Interviewer: A tryptophan in a loop stands out at this site on our target, a DUF4440 domain-containing protein from a Rhodospirillaceae bacterium. We start from a 91-residue minibinder.

Target: MSERDAVLFCNDAFYAAFAGRDVDAMESLWAKVDDVSVIHPGWEPLFGRDAVIESWVGILSNENSPAIECRAARAVVRGESATVVCFEEIEGNFLVATNLFVKQDGAWRMTHHQAAPTSGRPSPEDQDQPPSIN

Starting binder: MSRAERRFADFLEYLEREGPGAPKIFRALLRAMIREGFNSKELFERGKRYFGDEVDEEIIFLIGIFLLFSPEDELEEALRRMEQEEDEEER

Backbone model:
Amino acid sequence: MSERDAVLFCNDAFYAAFAGRDVDAMESLWAKVDDVSVIHPGWEPLFGRDAVIESWVGILSNENSPAIECRAARAVVRGESATVVCFEEIEGNFLVATNLFVKQDGAWRMTHHQAAPTSGRPSPEDQDQPPSIN
Amino acid sequence: MSRAERRFADFLEYLEREGPGAPKIFRALLRAMIREGFNSKELFERGKRYFGDEVDEEIIFLIGIFLLFSPEDELEEALRRMEQEEDEEER
Repeated sequence: MSERDAVLFCNDAFYAAFAGRDVDAMESLWAKVDDVSVIHPGWEPLFGRDAVIESWVGILSNENSPAIECRAARAVVRGESATVVCFEEIEGNFLVATNLFVKQDGAWRMTHHQAAPTSGRPSPEDQDQPPSIN
Repeated sequence: MSRAERRFADFLEYLEREGPGAPKIFRALLRAMIREGFNSKELFERGKRYFGDEVDEEIIFLIGIFLLFSPEDELEEALRRMEQEEDEEER
């Protein structure tokens, strides 16, 4: 499995943990270091592992949390760091997300998540095309 | 003021700049979610149908996202305070 494929697998696991409201899986996905961060839609930035995990515990407790479909994910790997940009579809509207990962003890783990509303949409061609690397 | 209380207050202040209707819509959708059990689909569809003439669709979406990405205990506390304020205003 390429490093790009491994990062995309971890990105999929993040959305699966959200969909399952799986606090243990979500906590395991986040890097075990204190310099992690999150910007939930409509929130101020949170810094530090304890604050990040506490925020996920709270958000995943919401019984009305939306179904989110991750669309058009693109990964860029640079050594032991990686960035994934994707769309998050919620009831026909979109957020755009940036997910950052580092390789920790042989596994890719999340160090940052942020999502914000967008008027943009993924195109069908973006999902069918191989990644471009310059 | 707690971090959660500040987050809600800041969002309501933002909505006030959009017009007097937006904070009322926020309170209505919060009540619908917590008291009536509206899911995400119901929040967006009915918000647009019943309030779309008062604010832009983007504001309805922002309100929905704010509510859906809030911890449930914070939503319940915010609703409780809102209802207490309404009772005091009726006196």

What surrounds that tryptophan?

Designer: The target's Trp43 follows Pro41 and Gly42, with another loop around Asn62 and strand residues such as Ile90 completing the site. Every structure and binding outcome here is computed, not measured.

Interviewer: In the binder's fourth helix, Leu68 rests against the target's Asn64 and Pro66, its backbone hydrogen-bonded to Asn62. Weaker or stronger with L68P?

Designer: Much weaker, by prediction, with no reliable placement on the target. Proline lacks a backbone NH and probably distorts this part of the helix.

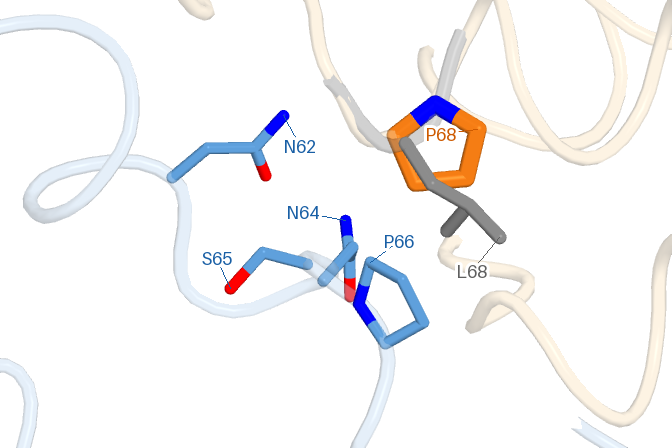
L68P near the target's Asn62, Asn64 and Pro66, with the old side chain gray, the new one orange and target residues blue. Here and below, any dashes link polar atoms that lie close in one sampled model; the text goes by what most predictions agree on, which may be fewer bonds.

Interviewer: The binder's Phe61 lies against the target's Asn93 and Leu95, while its Leu75 grazes Asn62. Could F61D with L75D weaken the interaction?

Designer: Yes, the predicted loss is large, and the docking becomes uncertain. Burying a charge where the ring sat could be costly, though either aspartate may be responsible.

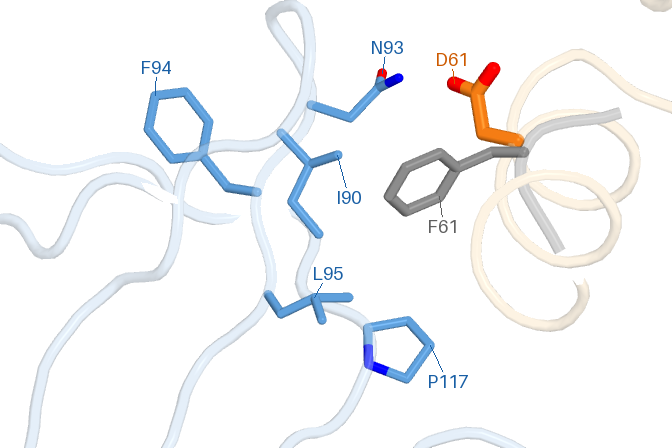
F61D near the target's Ile90, Asn93, Phe94 and Leu95.

Interviewer: The binder's Arg3, in helix one, forms a salt bridge with the target's Glu44, and Leu67's backbone bonds to Asn62. Is R3F with L67F an upgrade or a downgrade?

Designer: A predicted downgrade. Phe3 meets the target's Trp43, Glu44 and Leu46, and Phe67 keeps its bond, but Leu68 loses its own. The added packing may not repay the lost polar contacts.

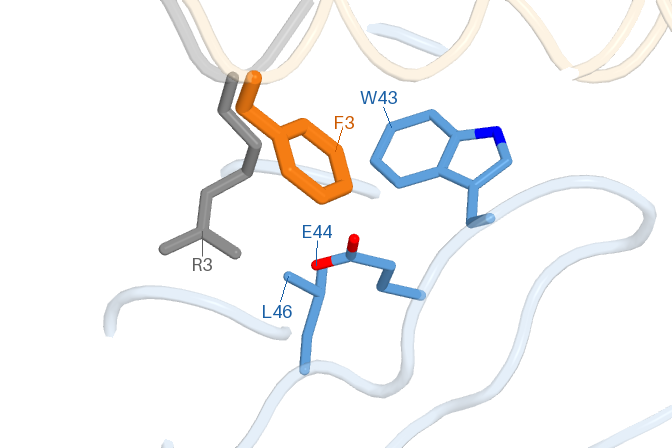
R3F beside the target's Trp43, Glu44 and Leu46.

Interviewer: Phe69, in the binder's fourth helix, contacts the target's Phe18, Pro41, Pro66, Ile68 and Ile90, with a backbone bond to Trp43. Weaker or stronger with F69M?

Designer: Stronger in the prediction, making this mutant the current lead. Methionine keeps the bond and touches the target's Phe18, Ile59 and Pro66. A flexible chain may fit this hydrophobic pocket better than a rigid ring.

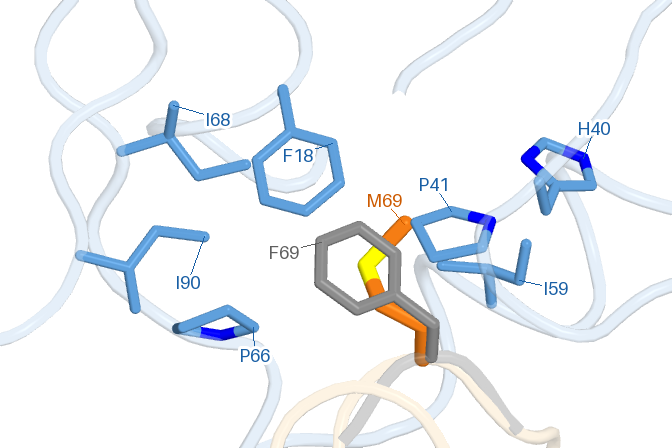
F69M among target residues including Phe18, Pro41, Ile59 and Pro66.

Interviewer: The binder's Leu62 sits against the target's Pro117, and Glu72, in helix five, brushes Ser61 and Asn62. Could L62F with E72Q weaken binding?

Designer: Unlikely; it is predicted to strengthen it, and both join Met69 in the current lead. Phe62 covers the target's Pro41, Gly42 and Pro117. Gln72 bonds through its backbone to Ser61, and also to Glu63's backbone. Broader packing and less negative charge near that glutamate could each help.

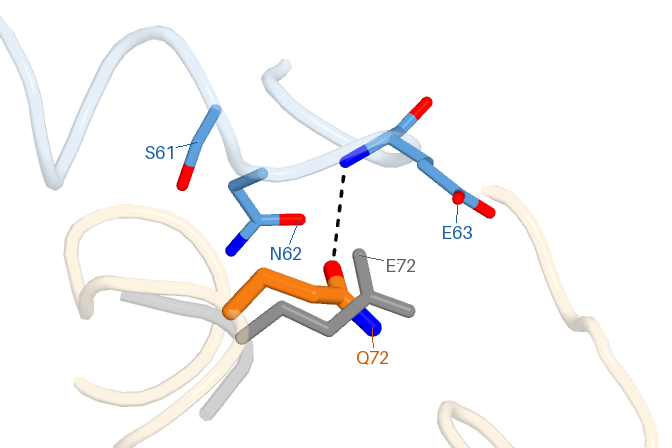
E72Q beside the target's Ser61, Asn62 and Glu63.

Interviewer: The binder's Arg7 leans on the target's Trp43, and Leu67 has its backbone bond to Asn62. Upgrade or downgrade with R7F and L67Y?

Designer: A steep predicted downgrade. Phe7 only skims the target's Gly42, Tyr67 loses the bond, and Met69 loses its bond to Trp43. Either ring might unseat the binder.

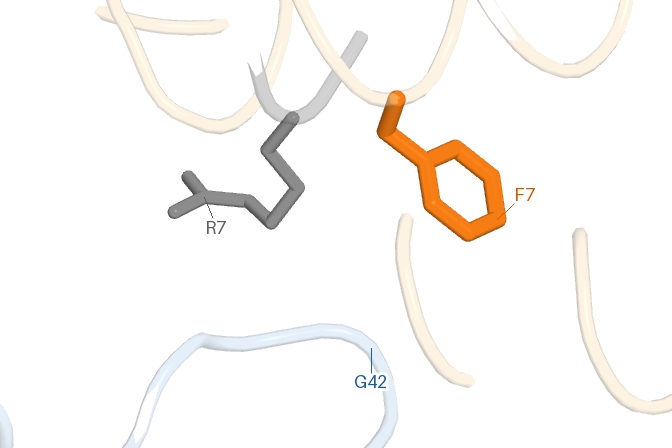
R7F near the target's Gly42, with the old binder superimposed on the new pose.

Interviewer: Phe38, in a binder loop, hardly reaches the target's Asn64. Weaker or stronger with F38K?

Designer: Neither, by prediction. Lysine is just as peripheral, so the current lead stays.

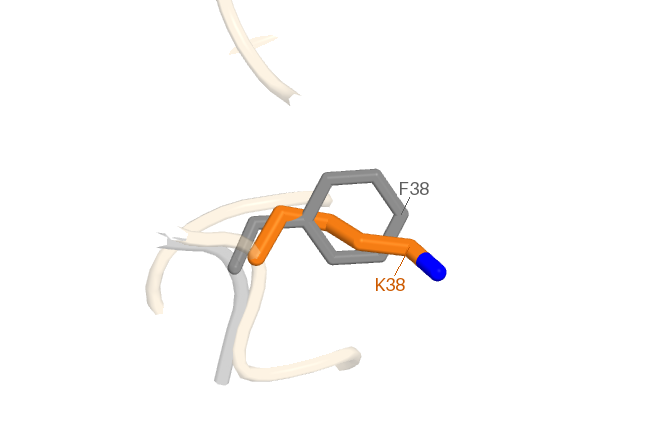
F38K, with no target residue near enough to draw.

Interviewer: The binder's Arg3 packs and pairs with the target's Glu44, while Leu75 grazes Asn62. Could R3Q with L75H weaken the interaction?

Designer: Yes, sharply, in the model. Gln3 finds no lasting partner, His75 remains marginal, and Leu67's bond to the target's Asn62 disappears. Losing the salt bridge is a plausible cause, though not an isolated one.

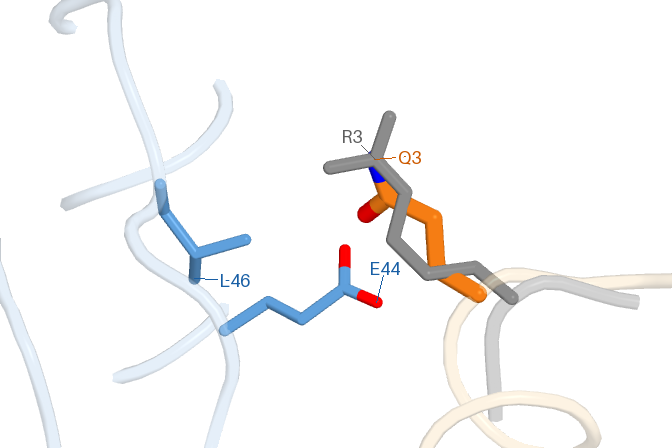
R3Q near the target's Glu44 and Leu46.

Interviewer: The current lead's Met69 touches the target's Phe18 and Ile59 and bonds to Trp43. Is M69A an upgrade or a downgrade?

Designer: A computed downgrade. The backbone bond survives, but the packing goes. Alanine is probably too short for the pocket.

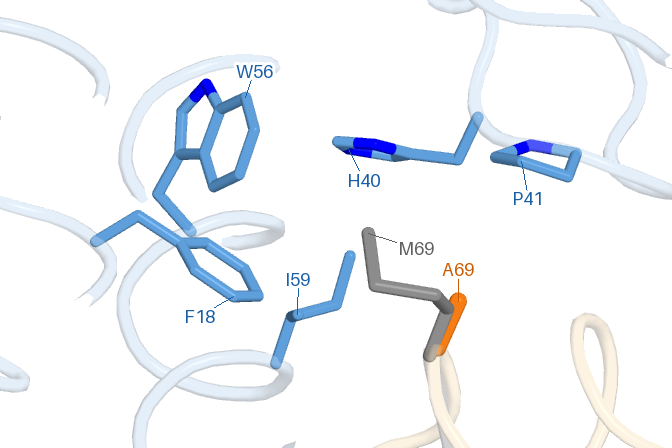
M69A near the target's Phe18, Trp56 and Ile59.

Interviewer: Ser40, in the binder's third helix, touches the target's Pro66 and hydrogen-bonds to Glu91. Leu68 contacts Asn62, Asn64 and Pro66. Weaker or stronger with S40D and L68K?

Designer: Far weaker, as modelled. Lys68 keeps leucine's contacts, but Asp40 puts negative charge beside the target's Glu91, and the binder's Phe44 slips off that residue. Repulsion seems likely, although lysine may contribute.

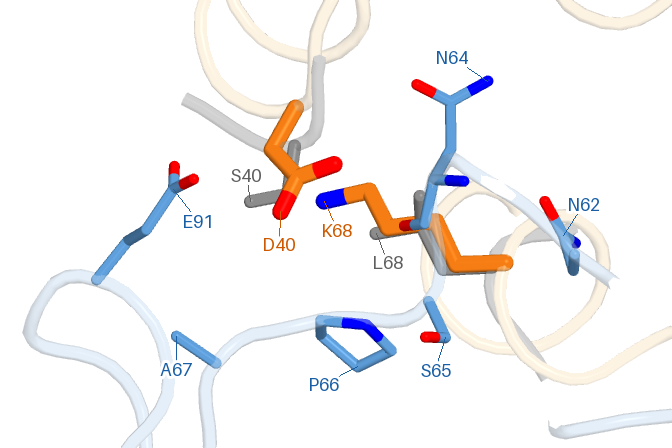
L68K and S40D near the target's Asn62, Asn64, Pro66 and Glu91.

Interviewer: The binder's Lys41 has only glancing contact with the target's Glu91. Could K41Y weaken binding?

Designer: Unlikely; it is expected to stay similar. Tyr41 gains a backbone bond to Glu91, but that doesn't displace the current lead.

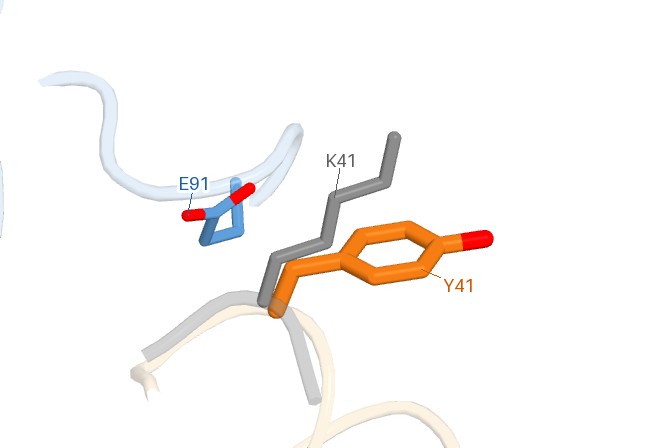
K41Y beside the target's Glu91.

Interviewer: The binder's Phe62 covers the target's Pro41, Gly42 and Pro117, and Leu67 bonds to Asn62. Upgrade or downgrade with F62Y and L67F?

Designer: A large predicted downgrade. Yet Tyr62 retains both prolines and hydrogen-bonds to Gly42's backbone, while Phe67 keeps its bond. The contacts don't explain the drop.

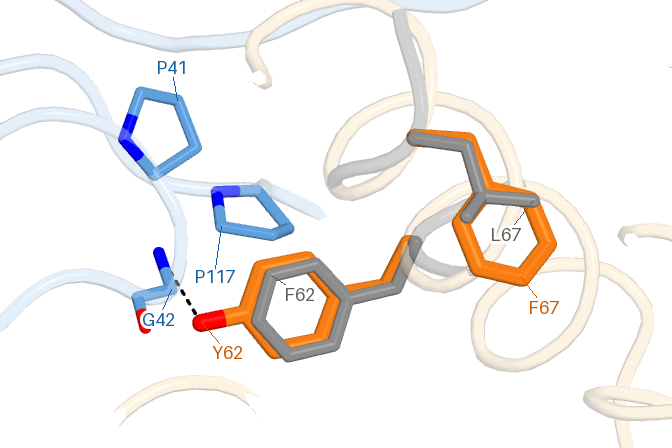
The F62Y and L67F mutant, with the target's Pro41, Gly42 and Pro117.

Interviewer: Glu58, in the binder's fourth helix, just reaches the target's Ser119. Weaker or stronger with E58K?

Designer: Neither, the prediction says, so we leave it out. Lysine lies closer against Ser119, but this edge seems to tolerate either charge.

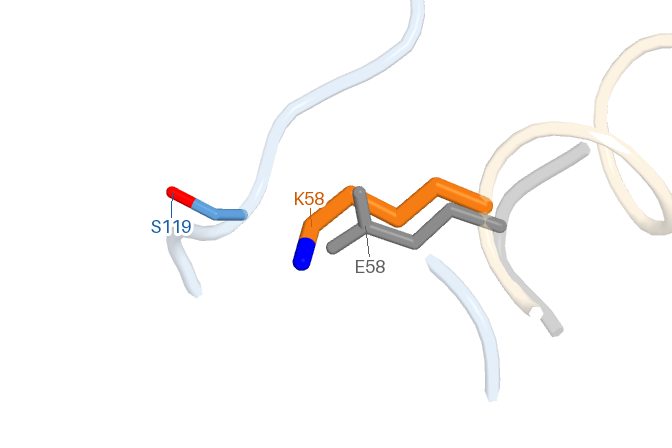
E58K beside the target's Ser119.

Interviewer: The binder's Lys41 brushes the target's Glu91, and Phe61 now spans Ile90, Asn93, Phe94 and Leu95. Could K41Q with F61L weaken the interaction?

Designer: Unlikely; predicted binding stays similar, and the current lead stands. Gln41 remains peripheral and Leu61 holds only Asn93, suggesting the ring's full reach is dispensable.

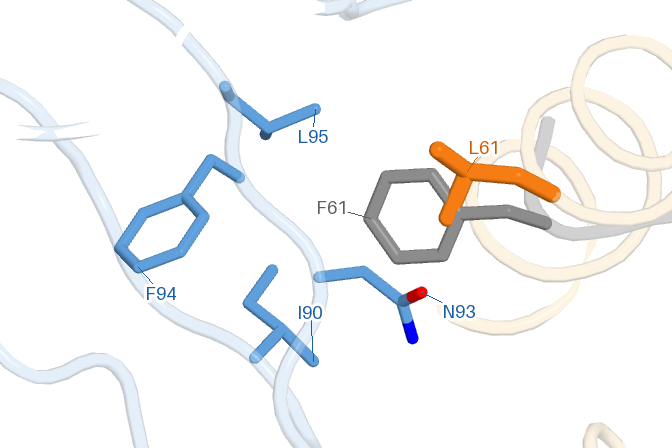
F61L near the target's Ile90, Asn93, Phe94 and Leu95.

Interviewer: The binder's Ile65 contacts the target's Pro41, Ile90 and Leu95, while Gln72 bonds to Ser61 and Glu63. Upgrade or downgrade with I65V and Q72N?

Designer: Neither; a sideways move in the model, and not kept. Val65 loses Ile90 and Asn72 loses its bonds. The binder's Phe44 picks up Ile90 and Met69 picks up Pro66, perhaps compensating.

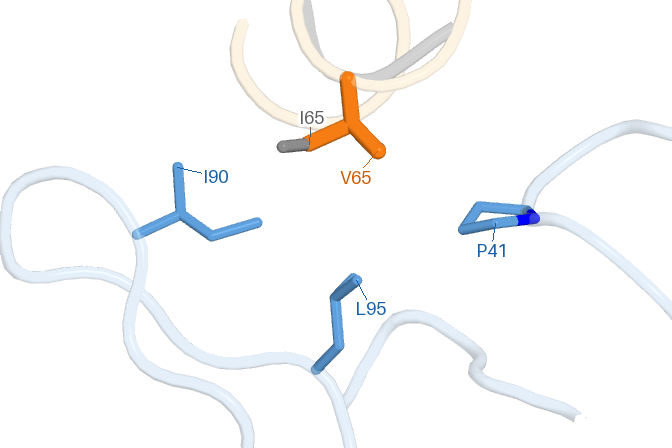
I65V near the target's Pro41, Ile90 and Leu95.

Interviewer: Back to the binder's Phe38, which skims the target's Asn64. Weaker or stronger with F38Y?

Designer: Neither, as computed. Tyrosine also scarcely reaches the target, so we retain phenylalanine.

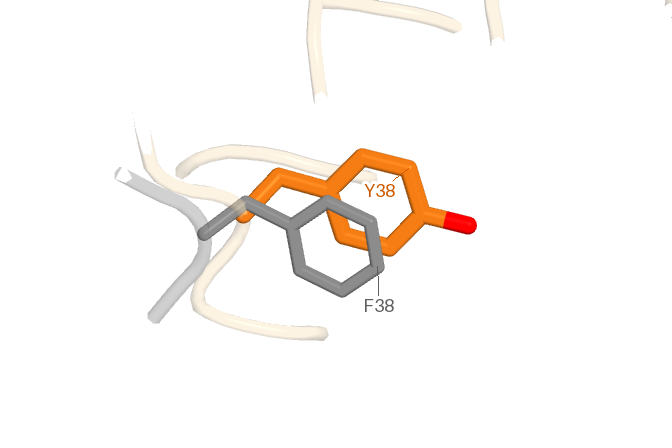
F38Y, with no target residue within drawing range.

Interviewer: The binder's Arg7 rests on the target's Trp43. Could R7V alone weaken binding?

Designer: Yes, predicted binding falls steeply. Valine only grazes Trp43 and Glu44, and a new salt bridge from the binder's Arg6 to Glu44 doesn't rescue it. Arginine's length and charge probably suit the tryptophan's face, which would also fit the R7F mutant's result.

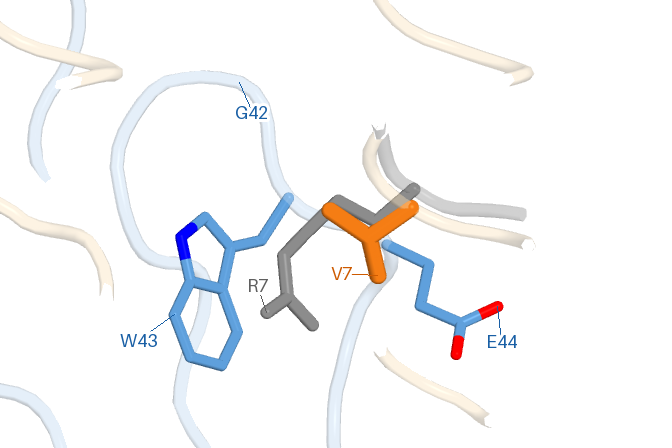
R7V near the target's Gly42, Trp43 and Glu44.

Interviewer: Which design comes out best overall?

Designer: The one carrying F69M, L62F and E72Q. It is predicted to bind far better than the start, with a confidently modelled interface.

Its sequence: MSRAERRFADFLEYLEREGPGAPKIFRALLRAMIREGFNSKELFERGKRYFGDEVDEEIIFFIGIFLLMSPQDELEEALRRMEQEEDEEER

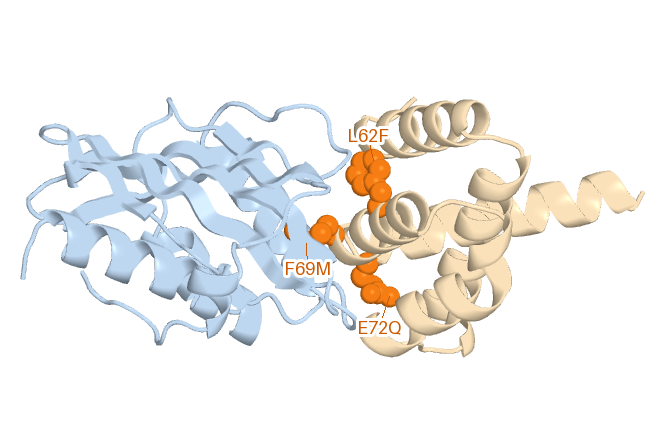
The whole final complex, with the target pale blue, the binder pale orange and the changed side chains as orange spheres.

Interviewer: So what does this target want?

Designer: The predictions favor arginine at binder position 7 against the target's Trp43, and probably at 3 against Glu44. In helix four, they favor methionine at 69, reaching Phe18 and Ile59, and backbone bonds from positions 67 to 70 to Trp43 and Asn62. Phe62 over the target's prolines and Gln72 beside Glu63 are favored as a pair. Binder positions 61 and 65 seem to accept smaller hydrophobic residues, while 38, 41 and 58 are permissive.

They disfavor proline at 68 and short side chains at 7 or 69. On evidence from paired replacements only, they also argue against aromatic rings at 67, aspartate at 61 or 75, and negative charge at 40, where a small, neutral serine can bond to the target's Glu91.